# Nanobody contacts on a Solirubrobacterales cupin

A binder at this site has to cover exposed aromatic, methionine and proline surfaces while also accommodating charged side chains and a glycine-rich stretch of backbone. The target is a cupin domain-containing protein from Solirubrobacterales, and the binder is a 121-residue nanobody. All structures and binding outcomes here come from computation rather than experiment.

Target sequence: MTGFSTVNLLEIEDSTGDRAPGMEARFGRKHLNSRDLGVSLFRYAPNLRSPMAHSHREQEEAYVVVAGSGRVLLDDQVQDLHQWDVVRVAPEIVRAFEAGPNGLDIIAIGGPKPPEGDGVPGTAAWPDAQ

Starting nanobody: QVQLVESGGGLVQAGDSLRLSCAASGLTLSDYLVGWFRQAPGREREFVASINSSGELEYGTDSVKGRFAISRDNAKNTMYLQMNSLKPEDTAVYYCAANDHDLDSWDLYYWGQGTQVTVSS

In silico complex, binder last:
Amino acid sequence: MTGFSTVNLLEIEDSTGDRAPGMEARFGRKHLNSRDLGVSLFRYAPNLRSPMAHSHREQEEAYVVVAGSGRVLLDDQVQDLHQWDVVRVAPEIVRAFEAGPNGLDIIAIGGPKPPEGDGVPGTAAWPDAQ
Amino acid sequence: QVQLVESGGGLVQAGDSLRLSCAASGLTLSDYLVGWFRQAPGREREFVASINSSGELEYGTDSVKGRFAISRDNAKNTMYLQMNSLKPEDTAVYYCAANDHDLDSWDLYYWGQGTQVTVSS
């Protein structure tokens, strides 16, 4: 057992398959063999909204915008996102993302999670239809 | 390989009950976060109810809570949604869905094809 590990997120298989057209999702937690941290790459094609909104039972999460721009829905409020913005989201807040015209790449950082999973499905309250 | 097949939809009157079923193949429902969603024309797909691998339940809104009940029969690999006191506002296509608990993403679901529920006044 080692105290450190390294993975290139782009070398992790994209988990979306046909389930989320226009999205990439690359999950680092298991590839890092991390006890306490989730670190994942999510990429959204231009103008794409998250397929679903969600919240968490226990995990606080942070999201770092590493490329592009967009918006984040936080319960019933919307905020603009620009490169290098960091959004911290308490577990109970329902969140969803929308990519801007040049797409959106984010790194999602999560804390410890229960083995059965932590996510709670939610409904997106976007103020405008797509 | 994964298939989720809903059944039990139909046309009913306000106040009636319906029970929806979701039969799964290619995955074991008890290992997944599974749930029901619904979508009316021109609206976003709405979360209705879910049950996780530990049996913990979640419901999407107060109007559904108390009227709808999700359950799972692990021996039949089938999930159910019991819908009581139906209202015209419950009219929608109902989908069952499953999410792999091993992923850190909650927007990656396997989806069924949906079953129509229509509630007339």
């Amino acid at each position: 057992m080692t105290g450190f590990s390294t993975v290139n997120l782009l070398e992790i298989e994209d988990s979306t398959g046909d389930r989320a057209p226009g999205m990439e999702a690359r999950f680092g937690r298991k590839h890092l063999n991390s006890r306490d941290l989730g670190v994942s790459l999510f990429r959204y094609a231009p103008n794409l909204r998250s397929p679903m909104a969600h919240s968490h039972r226990e995990q606080e999460e942070a999201y770092v915008v590493v490329a592009g721009s967009g918006r984040v829905l936080l319960d019933d409020q919307v905020q603009d996102l620009h490169q290098w913005d960091v959004v911290r989201v308490a577990p109970e807040i329902v969140r969803a993302f929308e990519a801007g015209p040049n797409g959106l790449d984010i790194i999602a950082i999560g804390g410890p999670k229960p083995p059965e999973g932590d996510g709670v499905p939610g409904t997106a309250a976007w103020p405008d239809a797509q | 390989q994964v298939q989720l097949v809903e059944s039990g939809g139909g046309l009913v009157q306000a106040g009636d009950s319906l029970r929806l079923s979701c039969a799964a193949s290619g995955l074991t429902l008890s290992d997944y976060l599974v749930g029901w969603f619904r979508q009316a024309p021109g609206r976003e797909r709405e979360f209705v109810a879910s049950i996780n691998s530990s049996g913990e339940l979640e419901y999407g809104t107060d109007s559904v809570k108390g009227r709808f009940a999700i359950s799972r029969d692990n021996a039949k690999n089938t999930m159910y949604l019991q819908m009581n006191s139906l209202k015209p506002e419950d009219t929608a296509v109902y989908y069952c869905a499953a999410n792999d608990h091993d992923l850190d993403s909650w927007d990656l679901y396997y989806w069924g094809q949906g079953t129509q529920v229509t509630v007339s006044s």

Numbering runs sequentially along each chain, not by an antibody scheme. Each mutant is built on and compared with the working design, the best binder so far.

## CDR3 and the surface around target Met52 and Pro121

Swapped into the starting design, Asp102→Ile + Tyr109→Trp impairs predicted binding. Trp109 keeps the contact with target Met52 and reaches Pro121, but Ile102 cannot form the aspartate's salt bridge with target Lys30. The lost charge pair may outweigh the added packing.

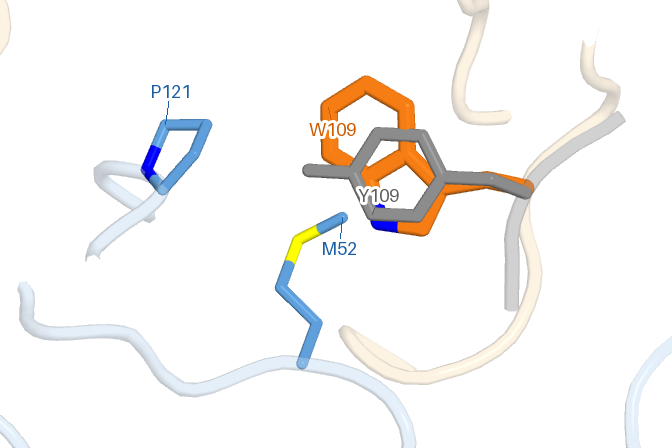
Tyr109→Trp beside target Met52 and Pro121, with the old side chain gray, the new one orange and target residues blue. In every panel, a dashed line is a polar contact in that particular model; the discussion ignores those that don't recur across predictions.

The Trp106→Leu + Asp107→Thr form is predicted to grip the target more tightly and becomes the working design. Leu106 keeps target His54 and Gly119 but trades His56, Gly117 and Asp118 for Val120 and Pro121, plausibly better partners for an aliphatic side chain. Thr107 only grazes target Met23 and Pro51, where aspartate packed. Neither mutation is tested alone.

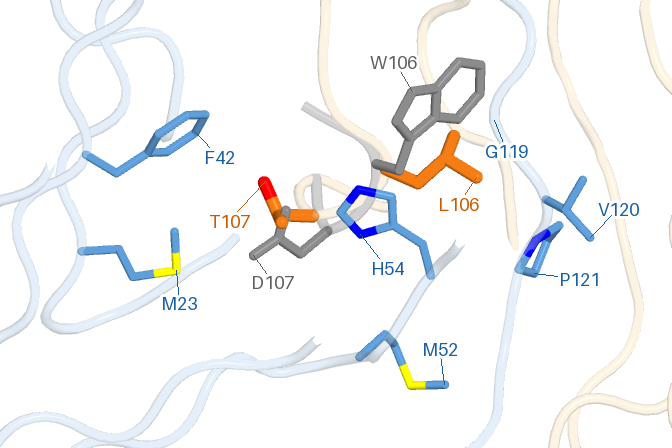
Trp106→Leu + Asp107→Thr among target Met23, His54, Val120 and Pro121.

Introduced into this binder, Leu106→Phe + Leu108→Arg is a large setback for predicted binding. Phe106 retains the leucine's partners and adds target Met52. Arg108 leaves target Ser15, Thr16 and Phe27 to lie against Arg19, and binder Asp104 loses packing on target Phe27 and Arg29. Exchanging a nonpolar fit for a like-charged neighbour may contribute.

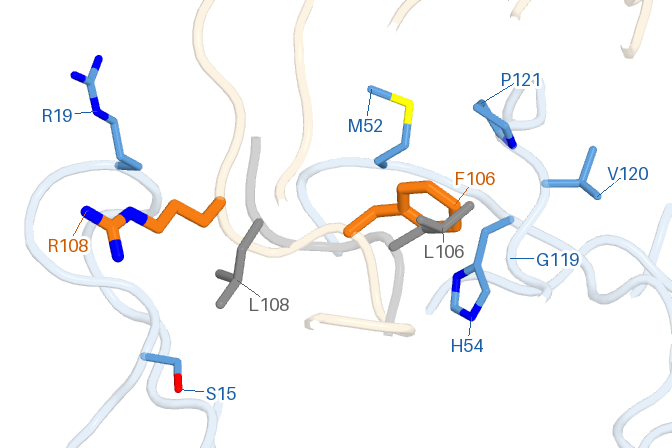
Leu106→Phe + Leu108→Arg with target Ser15, Arg19, Met52 and His54.

## CDR2 and the charged contacts of CDR3

Mutant Ser53→Thr is computed to be roughly affinity-preserving and is not kept. Either side chain only brushes target Glu116, so the extra methyl group seems to have little to bury.

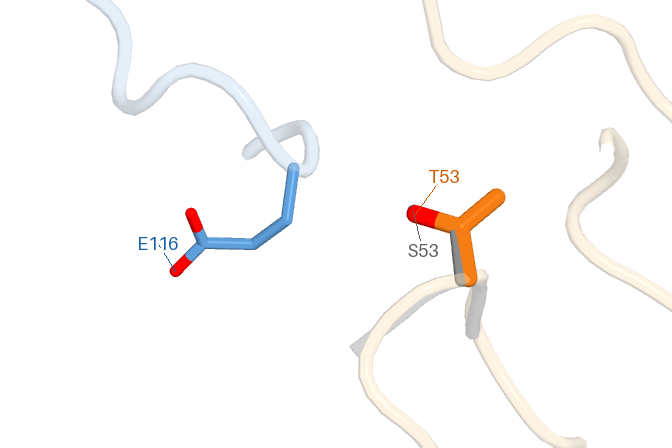
Ser53→Thr near target Glu116.

The binder bearing Asp104→Gln + Tyr110→Asp is expected to engage the target less tightly than the working design does. Asp110 replaces packing on target Arg19 with a salt bridge, but neutral Gln104 loses the bridges to target Arg29 and Lys113 and the contact with Phe27. The new ion pair apparently does not repay those losses.

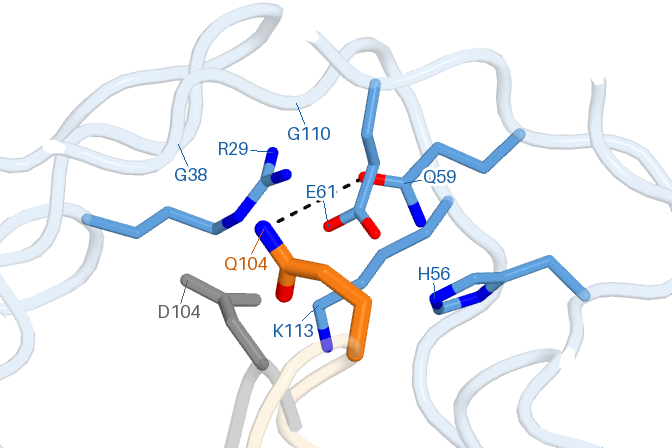
Asp104→Gln amid target Arg29, Gly38, Glu61 and Lys113.

What Asn52→Ser + Tyr110→Ser produces is weaker predicted binding. Ser52 gives up faint contacts with target Arg57 and Glu116, and Ser110 scarcely reaches target Arg19. A tyrosine ring offers arginine a broad surface that serine probably cannot replace.

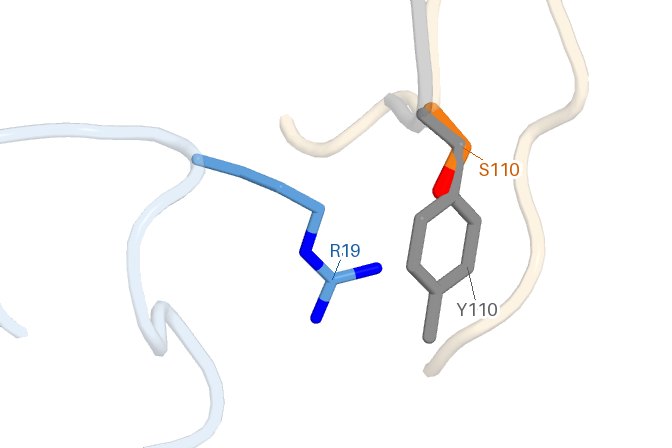
Tyr110→Ser next to target Arg19.

## Along the target's Lys113–Pro121 stretch

Placed in the working design, Leu33→Arg severely impairs modelled binding. The arginine still lies against target Pro121 and adds a hydrogen bond to the Gly119 backbone, but it brings positive charge close to target Arg57. Repulsion is the likely cost, and a new hydrogen bond need not offset it.

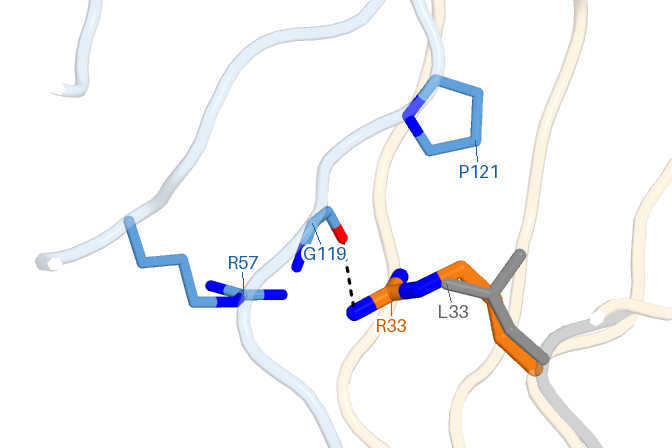
Leu33→Arg with target Arg57, Gly119 and Pro121.

The His101→Pro + Thr107→Asp form has a tighter predicted grip and is carried forward. Pro101 keeps the contact with target Glu116, and the backbones of binder Pro101 and Leu103 now hydrogen-bond to target Lys113. The restored Asp107 settles against target Met23 and Pro51, while binder Leu108 gains a backbone bond to target Arg19. A better-placed CDR3 backbone may explain the gain, though either mutation could be responsible.

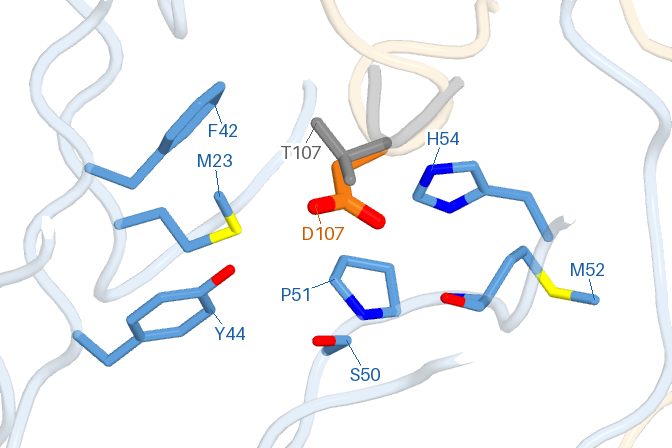
Thr107→Asp among target Met23, Phe42, Pro51 and His54.

## Around target Met52 and Arg57

In this binder, Leu57→Phe + Tyr109→Glu is a major predicted setback. Phe57 loses a marginal contact with target Arg57. Glu109 still touches target Met52, but binder Arg45 no longer does. A carboxylate is probably a poor substitute for an aromatic ring against methionine, although Phe57 may share the blame.

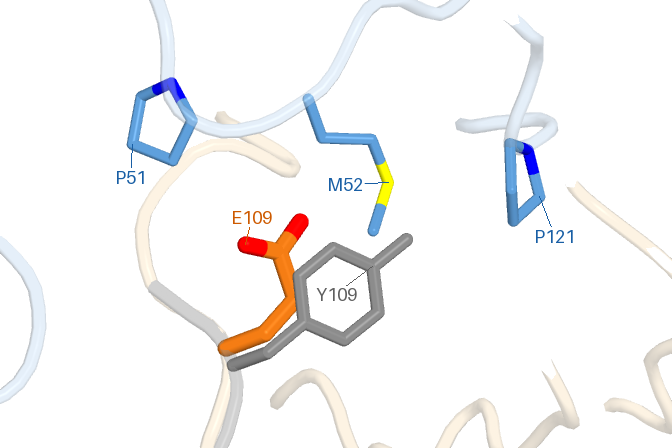
Tyr109→Glu beside target Pro51, Met52 and Pro121.

Mutant Glu58→Asp + Pro101→Gly leaves computed affinity about the same and is not adopted. The shorter acid still pairs with target Arg57 and rests on Val120. Target Lys113 loses its bonds to binder residues 101, 103 and 104, while binder Ser54 gains one to target Glu116. The contacts do not readily explain the even result.

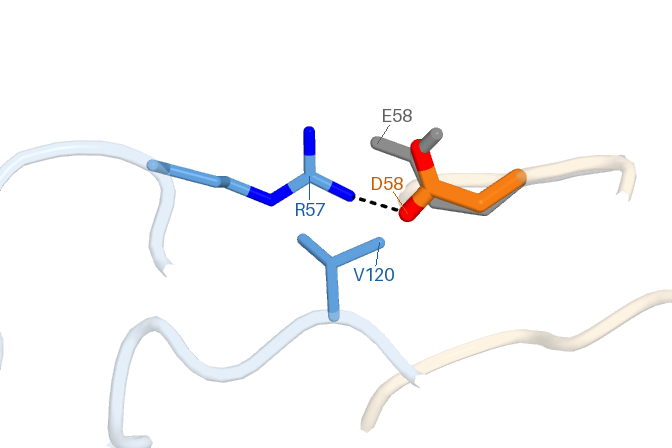
Glu58→Asp with target Arg57 and Val120.

With Val34→Ile + Tyr109→Leu, the binder is predicted to engage less tightly than the working design. Position 34 makes no lasting target contact in either form. Leu109 stays on target Met52, but binder Arg45 again loses it. Hydrophobicity alone may not replace the tyrosine, though Ile34 could also act indirectly.

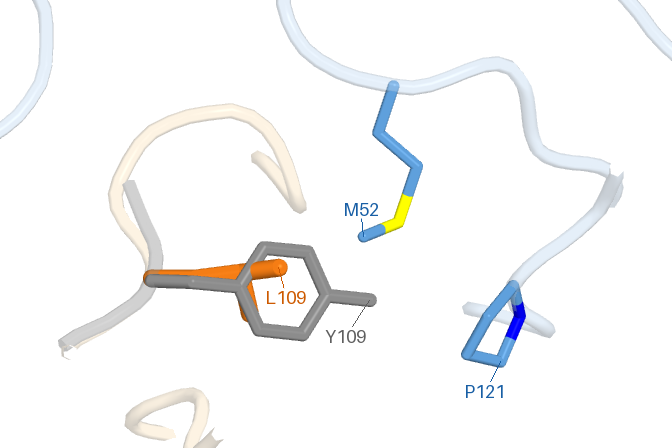
Tyr109→Leu against target Met52 and Pro121.

## Target Glu116 and the Phe27 face

Leu33→Asn + Asp104→Ala produces much weaker modelled binding. Asn33 leaves target Pro121, and Ala104 loses target Phe27 and the salt bridges to Arg29 and Lys113. The alanine ends up loosely beside target Gly117–Gly119, suggesting that the binder shifts when nonpolar and charged anchors go together.

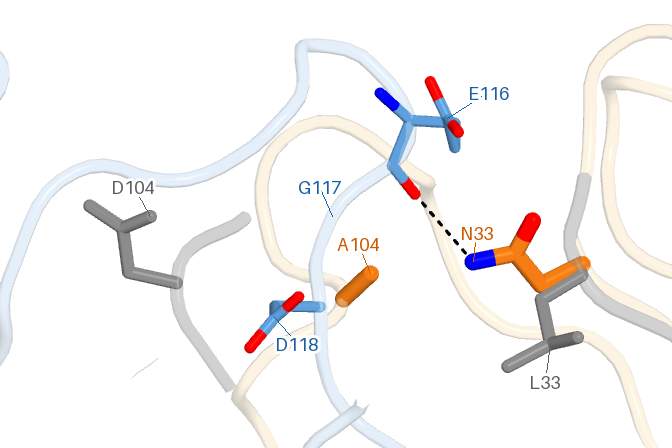
Leu33→Asn + Asp104→Ala near target Glu116, Gly117 and Asp118, with the old binder laid onto the new pose.

Swapping in Ser54→Tyr + Asp102→Gln reduces predicted binding. Tyr54 stays against target Glu116 and adds a hydrogen bond to its backbone. Gln102 bonds to the backbone of target Pro115 but gives up the Lys30 salt bridge and the Lys113 hydrogen bond, again hinting that charge matters at this position.

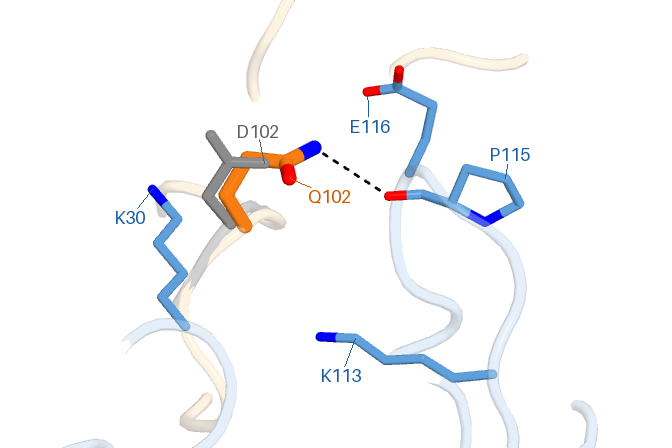
Asp102→Gln among target Lys30, Lys113, Pro115 and Glu116.

The Asn52→Ser + Ser105→Gly form is expected to hold the target less tightly. Ser52 again falls out of contact, and glycine only skims target Phe27 and Phe42, where Ser105 nestled. Binder Leu108 also loses its backbone bond to target Arg19. Poorer filling or a looser loop could contribute, as could Ser52.

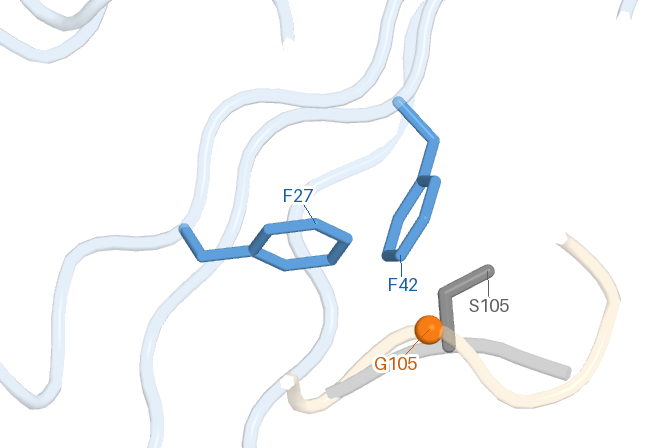
Ser105→Gly beside target Phe27 and Phe42.

Introduced together, Leu33→Val + Leu57→Phe are a large setback for computed binding. The shorter valine no longer covers target Pro121, while position 57 remains at the fringe of target Arg57. Lost proline packing is a plausible cause, but Phe57 also appears in an earlier sharp decline and cannot be cleared.

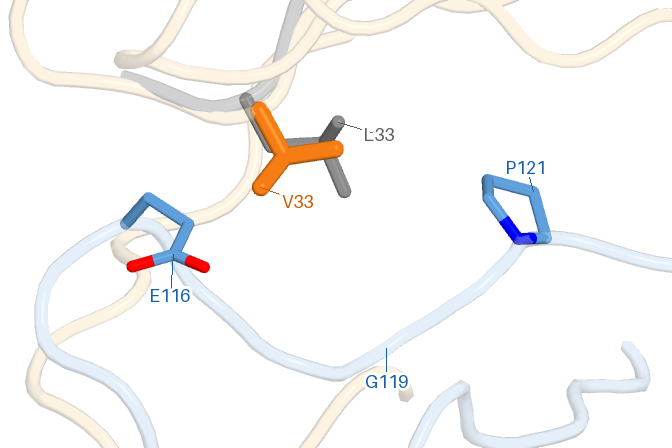
Leu33→Val with target Glu116, Gly119 and Pro121.

## CDR3 beside target Lys113

Mutant Ser53→Glu + Leu103→Lys is predicted to be affinity-lowering. Lys103 keeps target Phe27 and Lys113 and adds a hydrogen bond to Ser15, while Glu53 brushes target Gly117 instead of Glu116. Binder Asp102 loses its backbone bond to target Lys113. Both new charges sit in like-charged neighbourhoods, which may offset the added bonding.

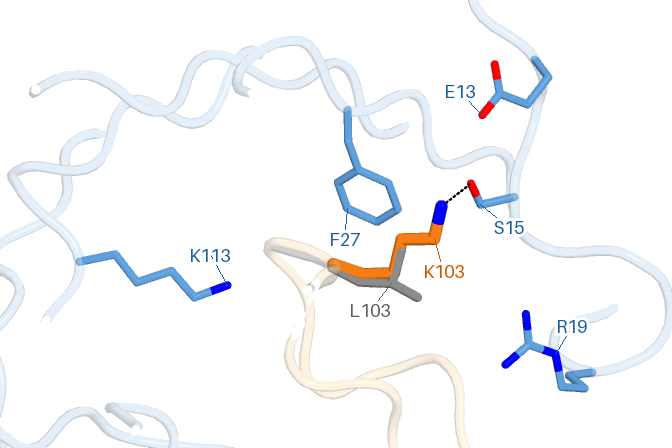
Leu103→Lys among target Ser15, Arg19, Phe27 and Lys113.

The binder bearing Asp102→Glu is modelled to engage about as tightly as the working design, which keeps its aspartate. The salt bridge to target Lys30 and the backbone bond to Lys113 both survive, suggesting that charge matters more than length here.

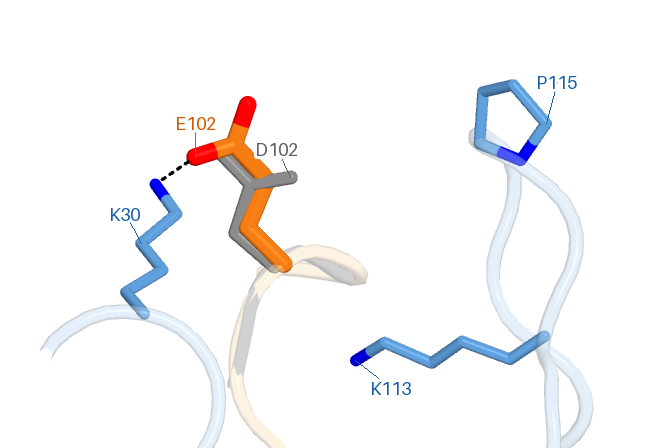
Asp102→Glu with target Lys30, Lys113 and Pro115.

What Pro101→Asp produces is tighter predicted binding, and the mutation is kept. In place of the proline's contacts with target Lys113 and Glu116, Asp101 hydrogen-bonds to the backbone of target Gly117 through both its main chain and its side chain. Binder Ser53 gains a bond to target Glu116, and binder Leu106 regains target Pro121. Glycine leaves its backbone accessible, which probably suits a short polar partner.

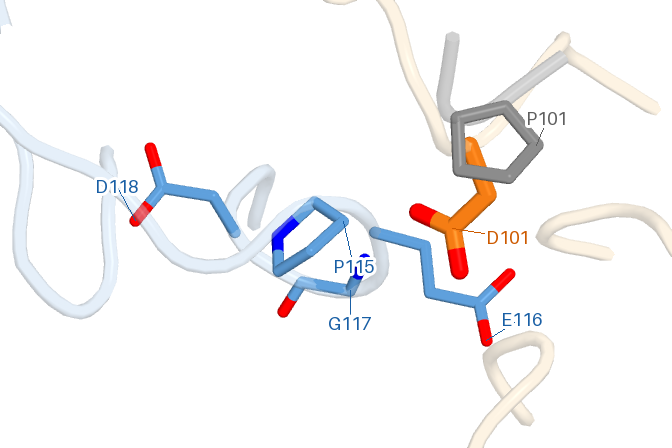
Pro101→Asp beside target Pro115, Glu116, Gly117 and Asp118.

## The whole interface

This last mutant is the best design overall, with far better predicted binding than the start. Because position 107 returns to aspartate, its net changes are His101→Asp + Trp106→Leu.

Final nanobody: QVQLVESGGGLVQAGDSLRLSCAASGLTLSDYLVGWFRQAPGREREFVASINSSGELEYGTDSVKGRFAISRDNAKNTMYLQMNSLKPEDTAVYYCAANDDDLDSLDLYYWGQGTQVTVSS

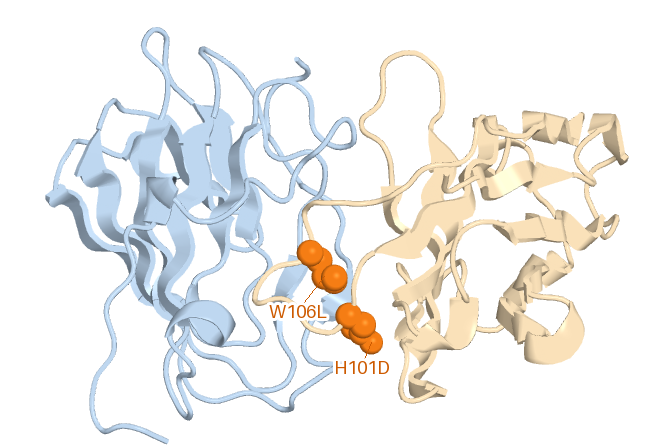
The final complex, with the target pale blue, the binder pale orange and side chains that differ from the start as orange spheres.

The predictions favor nonpolar cover for target Pro121 and Met52, supplied by binder Leu33, Leu106 and Tyr109 alongside the unmutated framework residues Phe37, Phe47 and Trp111. They also favor keeping binder Leu103, Ser105 and Leu108 on target Phe27, and binder Tyr110 against target Arg19. Most of these preferences rest on paired mutations and remain tentative.

For the polar contacts, the predictions favor binder Asp101 against the target Gly117 backbone, Asp104 facing target Arg29, and either acid at binder positions 102 and 58, facing target Lys30 and Arg57 respectively. They argue against arginine or shorter side chains at binder position 33, neutral residues at 102 or 104, and charged ones at 103, 108 or 109.